Scientist: The target is the SUKH-3 immunity protein from Cyanophyceae: MAVFSEETTTLLYHAEWHESWNIDTTEYKEVLESEGYSIYPTVMNFLSSFGGLHVKYPHKRVPRLEDDFHFNVPEAVANIYPERVKDYSDRVGVPLCIIGESNRVHMVLMMAPEGKVYAGYDEFMVFVGDSGVDAIEALCSGRDLVEIPFIESDG

The starting minibinder is: MTIEDLLDRPDTEPLTPEEEALFEDDGRFYRAELLPGPDDDPNIEEVAYVNPVNGAARVVPVPRRAR

Colleague: All structures and outcomes here are computed predictions, with no binding measurements behind them.

Scientist: The first trial is P52A. What does that swap do?

Colleague: The binder's Pro52 sits in a loop against the target's Phe124. With alanine, predicted affinity rises, and this design becomes the incumbent, the one we build on. Ala52 keeps the same contact, so the gain may come from freeing the backbone of proline's constraint.

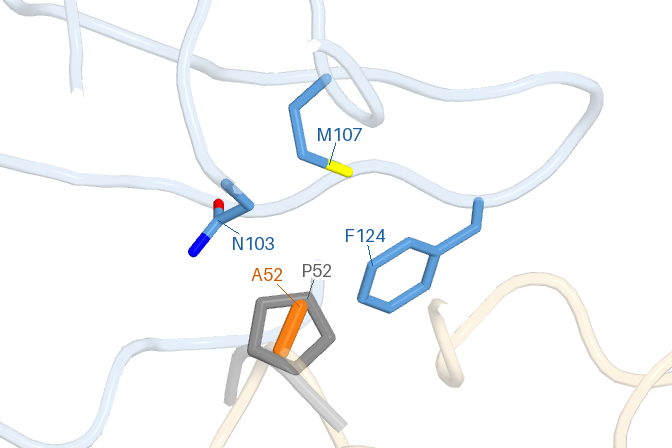
P52A is shown with the old side chain gray, the new one orange, and target residues Asn103, Met107 and Phe124 blue. Each close-up shows one of several predicted models, with close polar atoms joined by dashes; the description keeps to bonds found in a majority of the models.

Scientist: What about V53I with A57F?

Colleague: Val53, in that loop, touches the target's Phe124 and forms a backbone hydrogen bond with its Leu145. Ala57, in the third strand, grazes target Val62. The variant is a better predicted binder, and both swaps carry forward. Ile53 keeps valine's contacts and adds packing against target Leu145 and Glu147, while Phe57 covers target Val62 and Pro63, though Ala52 leaves Phe124. Burying more nonpolar surface probably helps, but neither swap can be credited alone.

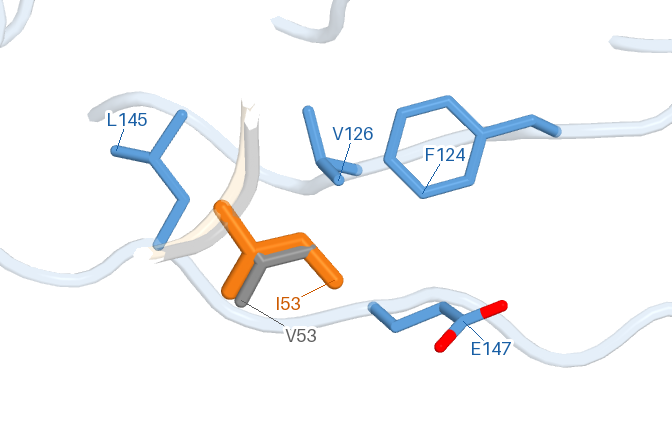
V53I is shown with target Phe124, Val126, Leu145 and Glu147.

Scientist: And Y30H with N54K?

Colleague: Tyr30, in the first strand, hydrogen-bonds to the target's Asp67 and nestles against its Asn103, Arg104 and His106. Loop residue Asn54 bonds through its backbone to target Arg61. Predicted affinity falls sharply, and the binder cannot be placed reliably. Histidine may be too short to replace tyrosine, though the lysine could also contribute.

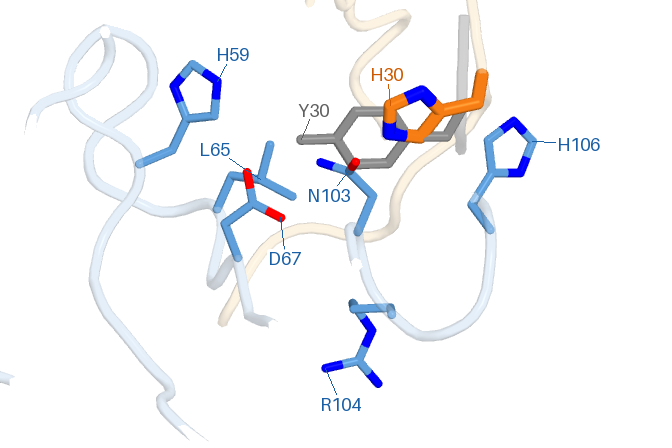
Y30H is shown with target Asp67, Asn103, Arg104 and His106.

Scientist: How does F29V fare?

Colleague: Phe29, in the first strand, only brushes the target's His106. The variant is predicted to bind worse. Valine is equally peripheral, but Tyr30 loses its packing against target Arg104, and Ile53 against target Leu145. Despite added contacts elsewhere, this suggests that phenylalanine helps position the binding face.

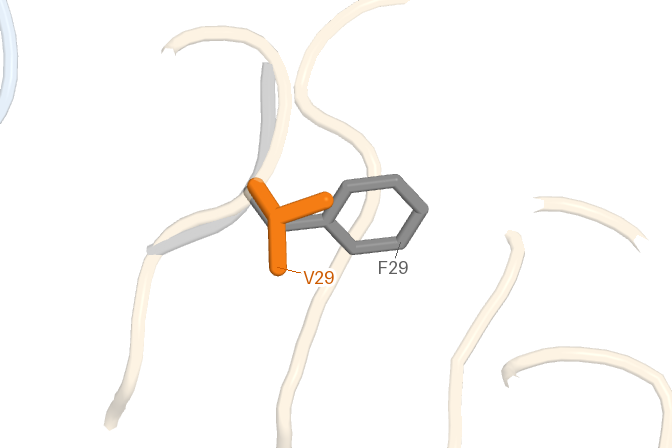
F29V is shown with no target residue near enough to draw.

Scientist: What happens with L35I?

Colleague: Loop residue Leu35 rests against the target's Arg64 and hydrogen-bonds to it through the backbone. Predicted affinity is about unchanged, so the incumbent stays. Isoleucine preserves these interactions, probably because they depend largely on the main chain.

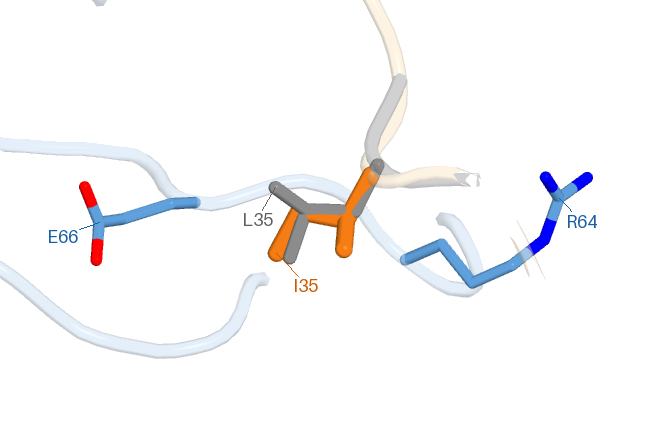
L35I is shown with target Arg64 and Glu66.

Scientist: And G27D together with L34I?

Colleague: Both lie in loops. Gly27's backbone bonds to the target's His106, and Leu34 lies against target Arg64 and Leu65. The predicted effect is strongly negative. Those contacts survive, but Asp27 now presses against target Tyr121, Asp122 and Phe124. Repulsion between the aspartates is a plausible cause, although L34I may share the responsibility.

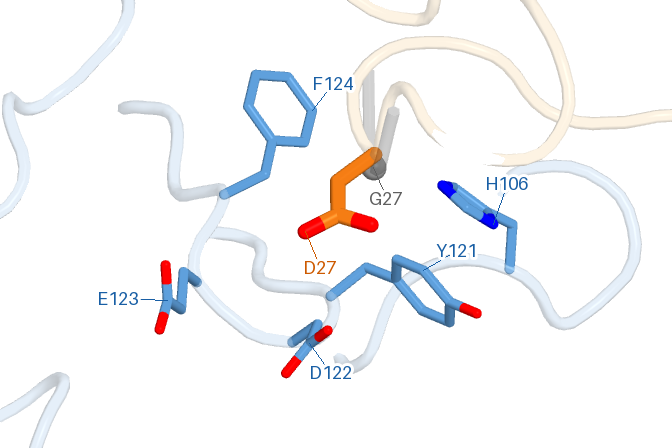
G27D is shown with target His106, Tyr121, Asp122 and Phe124.

Scientist: What does G37W do?

Colleague: Gly37, in a loop, scarcely reaches the target's Arg64. Predicted affinity holds roughly steady, and glycine stays. Tryptophan does lie against Arg64, but extra contact there seems to offer little.

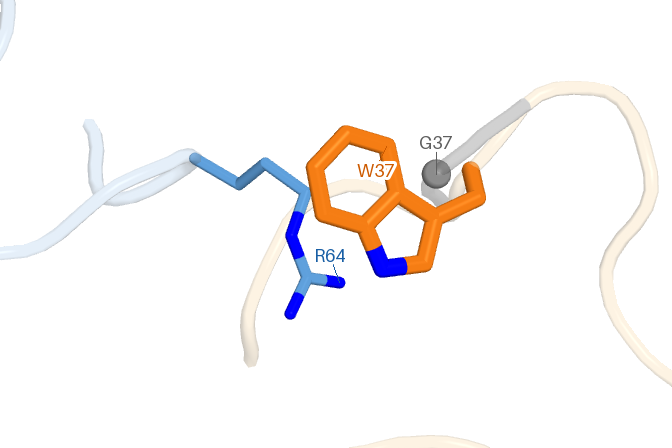
G37W is shown with target Arg64.

Scientist: How about N54Y?

Colleague: Asn54 makes that backbone hydrogen bond to the target's Arg61. With tyrosine, predicted affinity decreases. The bond persists, the ring meets target Asp144, and Ala52 regains target Phe124, so the contacts do not explain the loss. Asparagine may better suit the loop's shape.

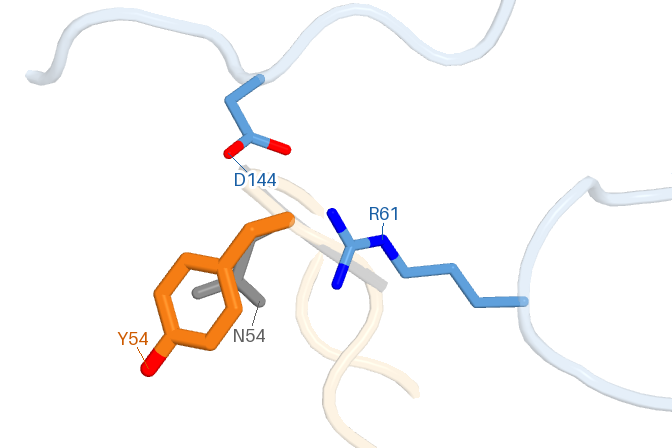
N54Y is shown with target Arg61 and Asp144.

Scientist: What comes of L34P?

Colleague: Leu34 leans on the target's Arg64 and Leu65. The proline variant is a much poorer predicted binder. Pro34 touches Arg64 but loses Leu65, and the binder's Leu35 loses its own packing against Arg64. Proline's short, rigid ring probably sacrifices reach and distorts the loop.

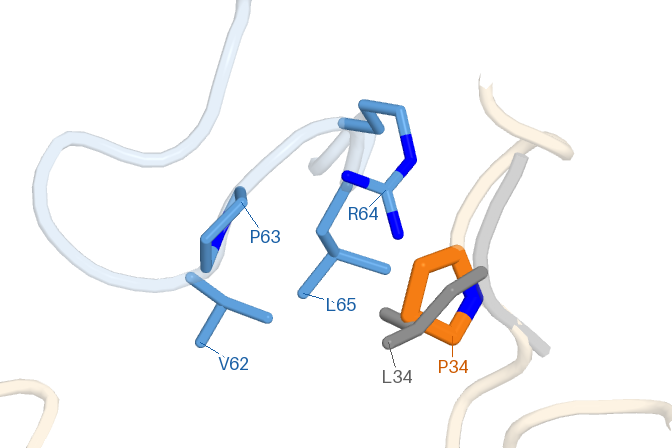
L34P is shown with target Val62, Pro63, Arg64 and Leu65.

Scientist: And E46D?

Colleague: Glu46, in the second strand, forms a salt bridge with the target's Arg64. The predicted effect is essentially neutral, leaving the incumbent in place. Aspartate keeps the bridge and sits against Arg64, so the shorter acid apparently serves equally well.

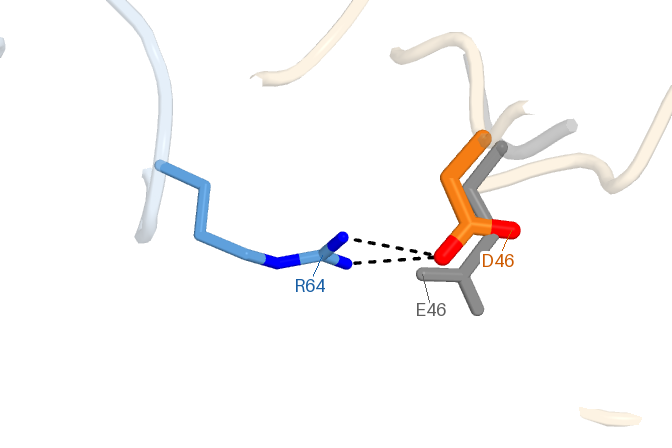
E46D is shown with target Arg64.

Scientist: What about E33K with L34V?

Colleague: Glu33, in the first strand, skims the target's Leu65 and Arg104, while Leu34 contacts target Arg64 and Leu65. Predicted affinity falls. Lys33 stays peripheral and Val34 keeps leucine's partners, so the contacts give no clear reason. Either the charge reversal or valine's shorter, branched shape could matter.

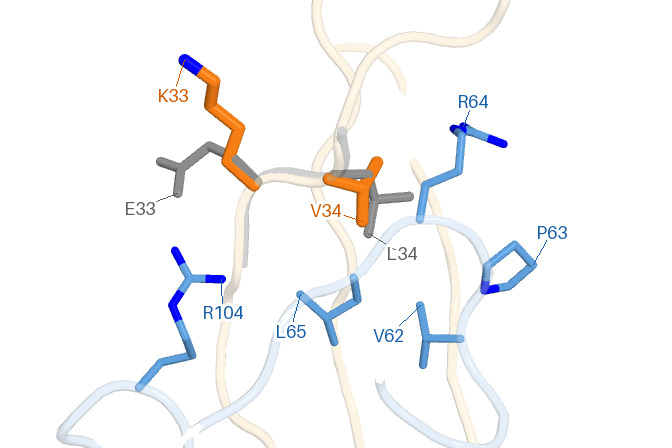
L34V and E33K are shown with target Arg64, Leu65 and Arg104.

Scientist: And L34Y by itself?

Colleague: This again replaces the leucine against the target's Arg64 and Leu65, and the design is predicted to bind worse. Tyr34 leaves Leu65 for target Val62 and Pro63, hydrogen-bonding to Pro63's backbone and to Arg64. Arg64 gains a salt bridge with the binder's Asp40, but loses the one with Glu46 and a hydrogen bond to Leu35. The ring seems to rearrange a site that leucine fits better.

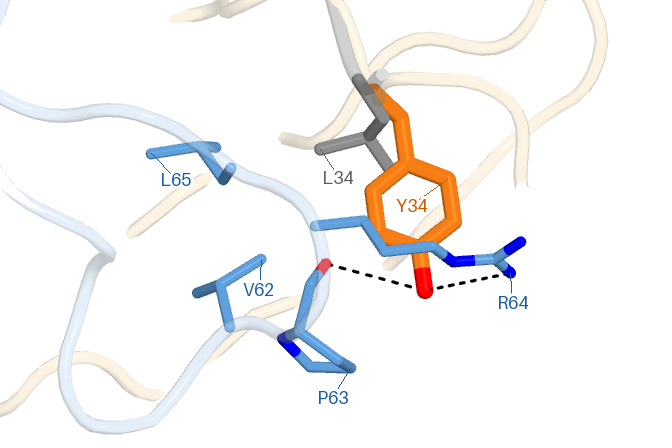
L34Y is shown with target Val62, Pro63, Arg64 and Leu65.

Scientist: What does R28N do?

Colleague: Loop residue Arg28 lies against the target's Phe124. Predicted affinity decreases steeply. Asn28 still touches Phe124 and adds a hydrogen bond to target Glu147, but Ile53 shifts from Phe124 to target Val126. Arginine's long, positively charged side chain may suit the aromatic ring while leaving room for Ile53.

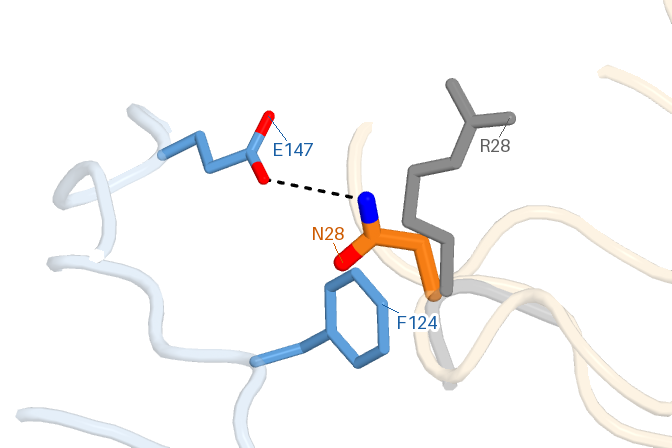
R28N is shown with target Phe124 and Glu147.

Scientist: How do A32Y and L34F fare together?

Colleague: Ala32, in the first strand, lightly touches the target's Leu65 and Arg104, with Leu34 against target Arg64 and Leu65. The pair is predicted to bind far worse. Phe34 adds target Val62, and Tyr32 hydrogen-bonds to target Asp67 and Asn103. However, Tyr30 loses Asp67, and Gly27 loses its bond to target His106. The new tyrosine may displace Tyr30, though this trial cannot separate the swaps.

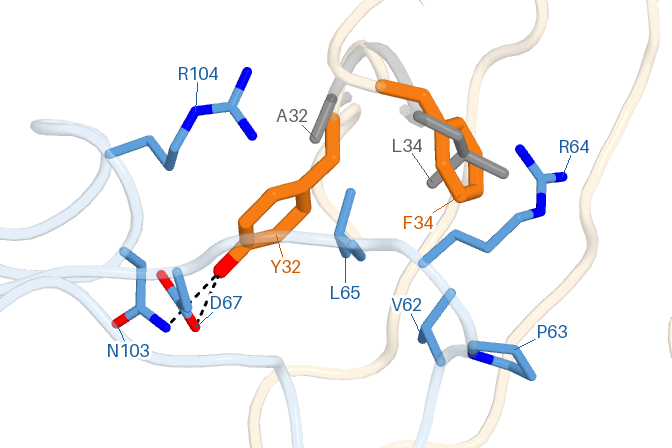
A32Y and L34F are shown with target Val62, Arg64, Leu65, Asp67 and Asn103.

Scientist: And R28M with Y30F?

Colleague: Arg28 meets the target's Phe124, while Tyr30 bonds to target Asp67 amid Asn103, Arg104 and His106. The result is a far poorer predicted binder. Met28 retains Phe124, but Phe30, lacking the hydroxyl, loses Asp67 and also Arg104. That hydroxyl probably anchors the ring, although removing arginine's charge could matter too.

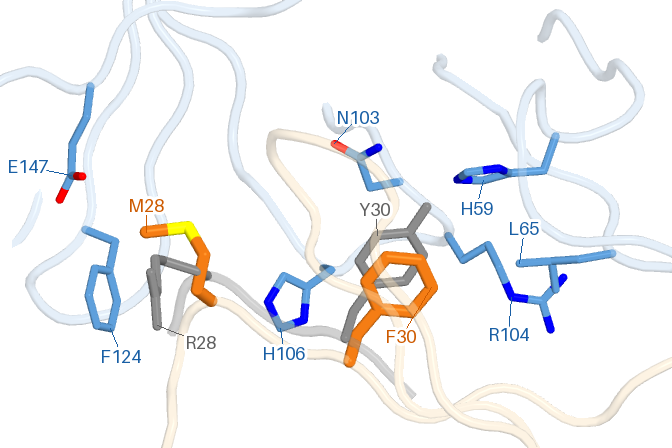
Y30F and R28M are shown with target Asn103, Arg104, His106 and Phe124.

Scientist: What about P36D?

Colleague: Pro36, in a loop, has only glancing contact with the target's Arg64. Predicted affinity hardly moves, so proline stays. Asp36 remains marginal, and although the binder's Asp40 gains a salt bridge with Arg64, it brings no evident benefit.

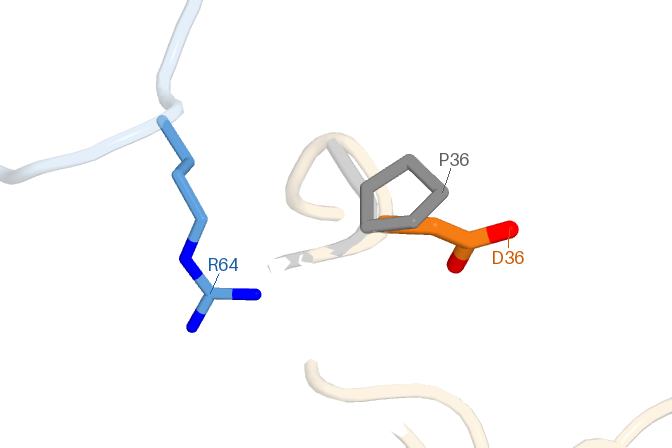
P36D is shown with target Arg64.

Scientist: What happens with E46Y?

Colleague: Glu46 holds its salt bridge with the target's Arg64. With tyrosine, predicted affinity increases, making this the incumbent. Tyr46 hardly touches Arg64, which pairs with the binder's Asp40 instead, and Val50 gains contact with target His59. The benefit may be indirect, but both contacts also appear in variants that do not improve, so they do not fully explain it.

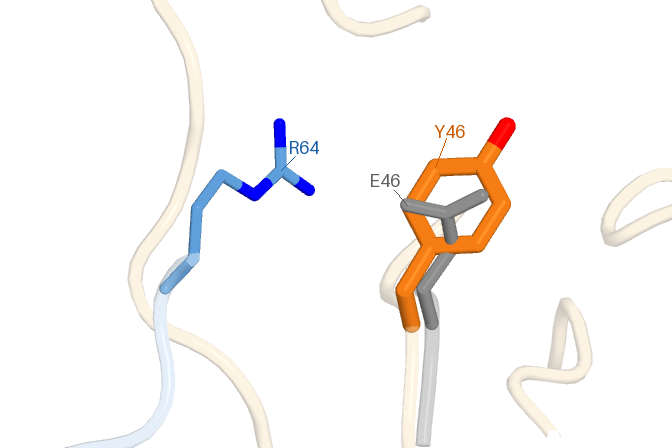
E46Y is shown with target Arg64.

Scientist: How about R28W with Y30R?

Colleague: Arg28 rests on the target's Phe124, and Tyr30 now hydrogen-bonds to both target Asp67 and Asn103. The predicted effect is large and negative. No dependable binding arrangement emerges, so there are no contacts to interpret. The swaps may disturb neighboring anchors at once.

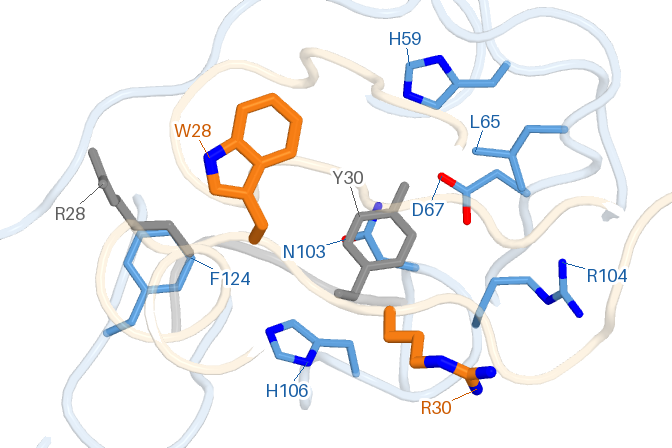
Y30R and R28W are overlaid on the earlier design's pose, with target Asp67, Asn103, His106 and Phe124.

Scientist: And R28W alone?

Colleague: Only the arginine against the target's Phe124 changes, and predicted affinity falls a long way. Trp28 spreads over target Phe124, Met125, Val126 and Glu147, while Ile53 gives up Phe124 and Glu147 for Val126. As with asparagine, the loss may reflect the missing charge or the disturbance of Ile53.

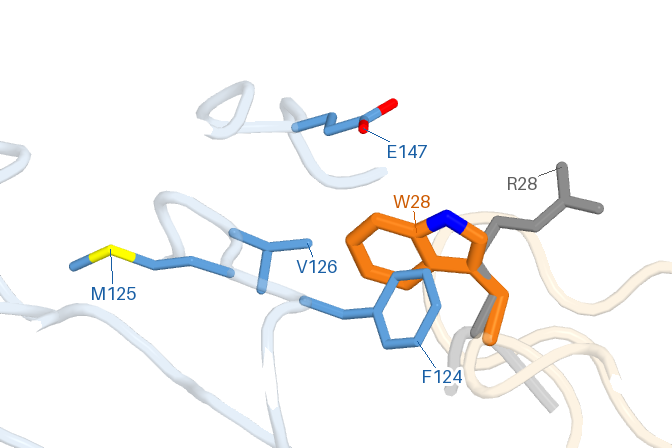
R28W is shown with target Phe124, Met125, Val126 and Glu147.

Scientist: Which design is best overall?

Colleague: The incumbent carrying E46Y, P52A, V53I and A57F is a far better predicted binder than the start, with a confidently modelled interface. Its sequence is: MTIEDLLDRPDTEPLTPEEEALFEDDGRFYRAELLPGPDDDPNIEYVAYVNAINGAFRVVPVPRRAR

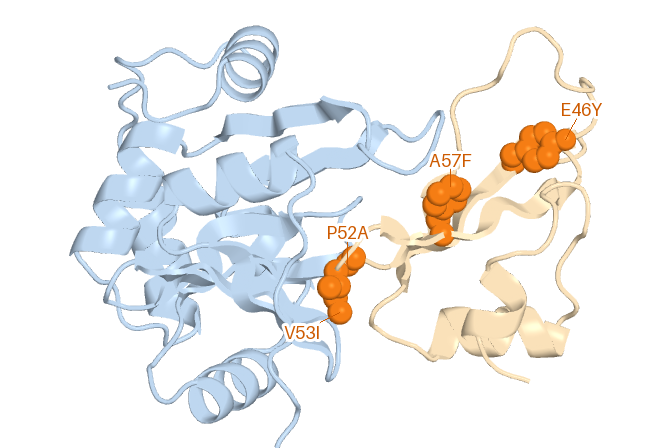
The final complex is shown with the target pale blue, the binder pale orange, and side chains changed from the start as orange spheres.

Scientist: So what does this target want from a binder?

Colleague: The predictions favor tyrosine at binder position 30, bonding to the target's Asp67 and Asn103, arginine at 28 against its Phe124, and leucine at 34 against its Arg64 and Leu65. Backbone hydrogen bonds from binder positions 27, 35, 53 and 54 support these contacts. They also favor alanine at 52, tyrosine at 46, and the larger nonpolar pair Ile53 and Phe57, lying near the target's Phe124 and Val62 respectively. Binder positions 35 to 37 tolerate the swaps tried, without gain.

They argue against replacing the binder's Arg28, Phe29, Leu34 or Asn54. Less certainly, since the evidence comes from paired swaps, they discourage changing Tyr30, putting a bulky ring at 32, or placing an acid at 27 beside the target's Asp122. New contacts often fail to repay the ones they displace.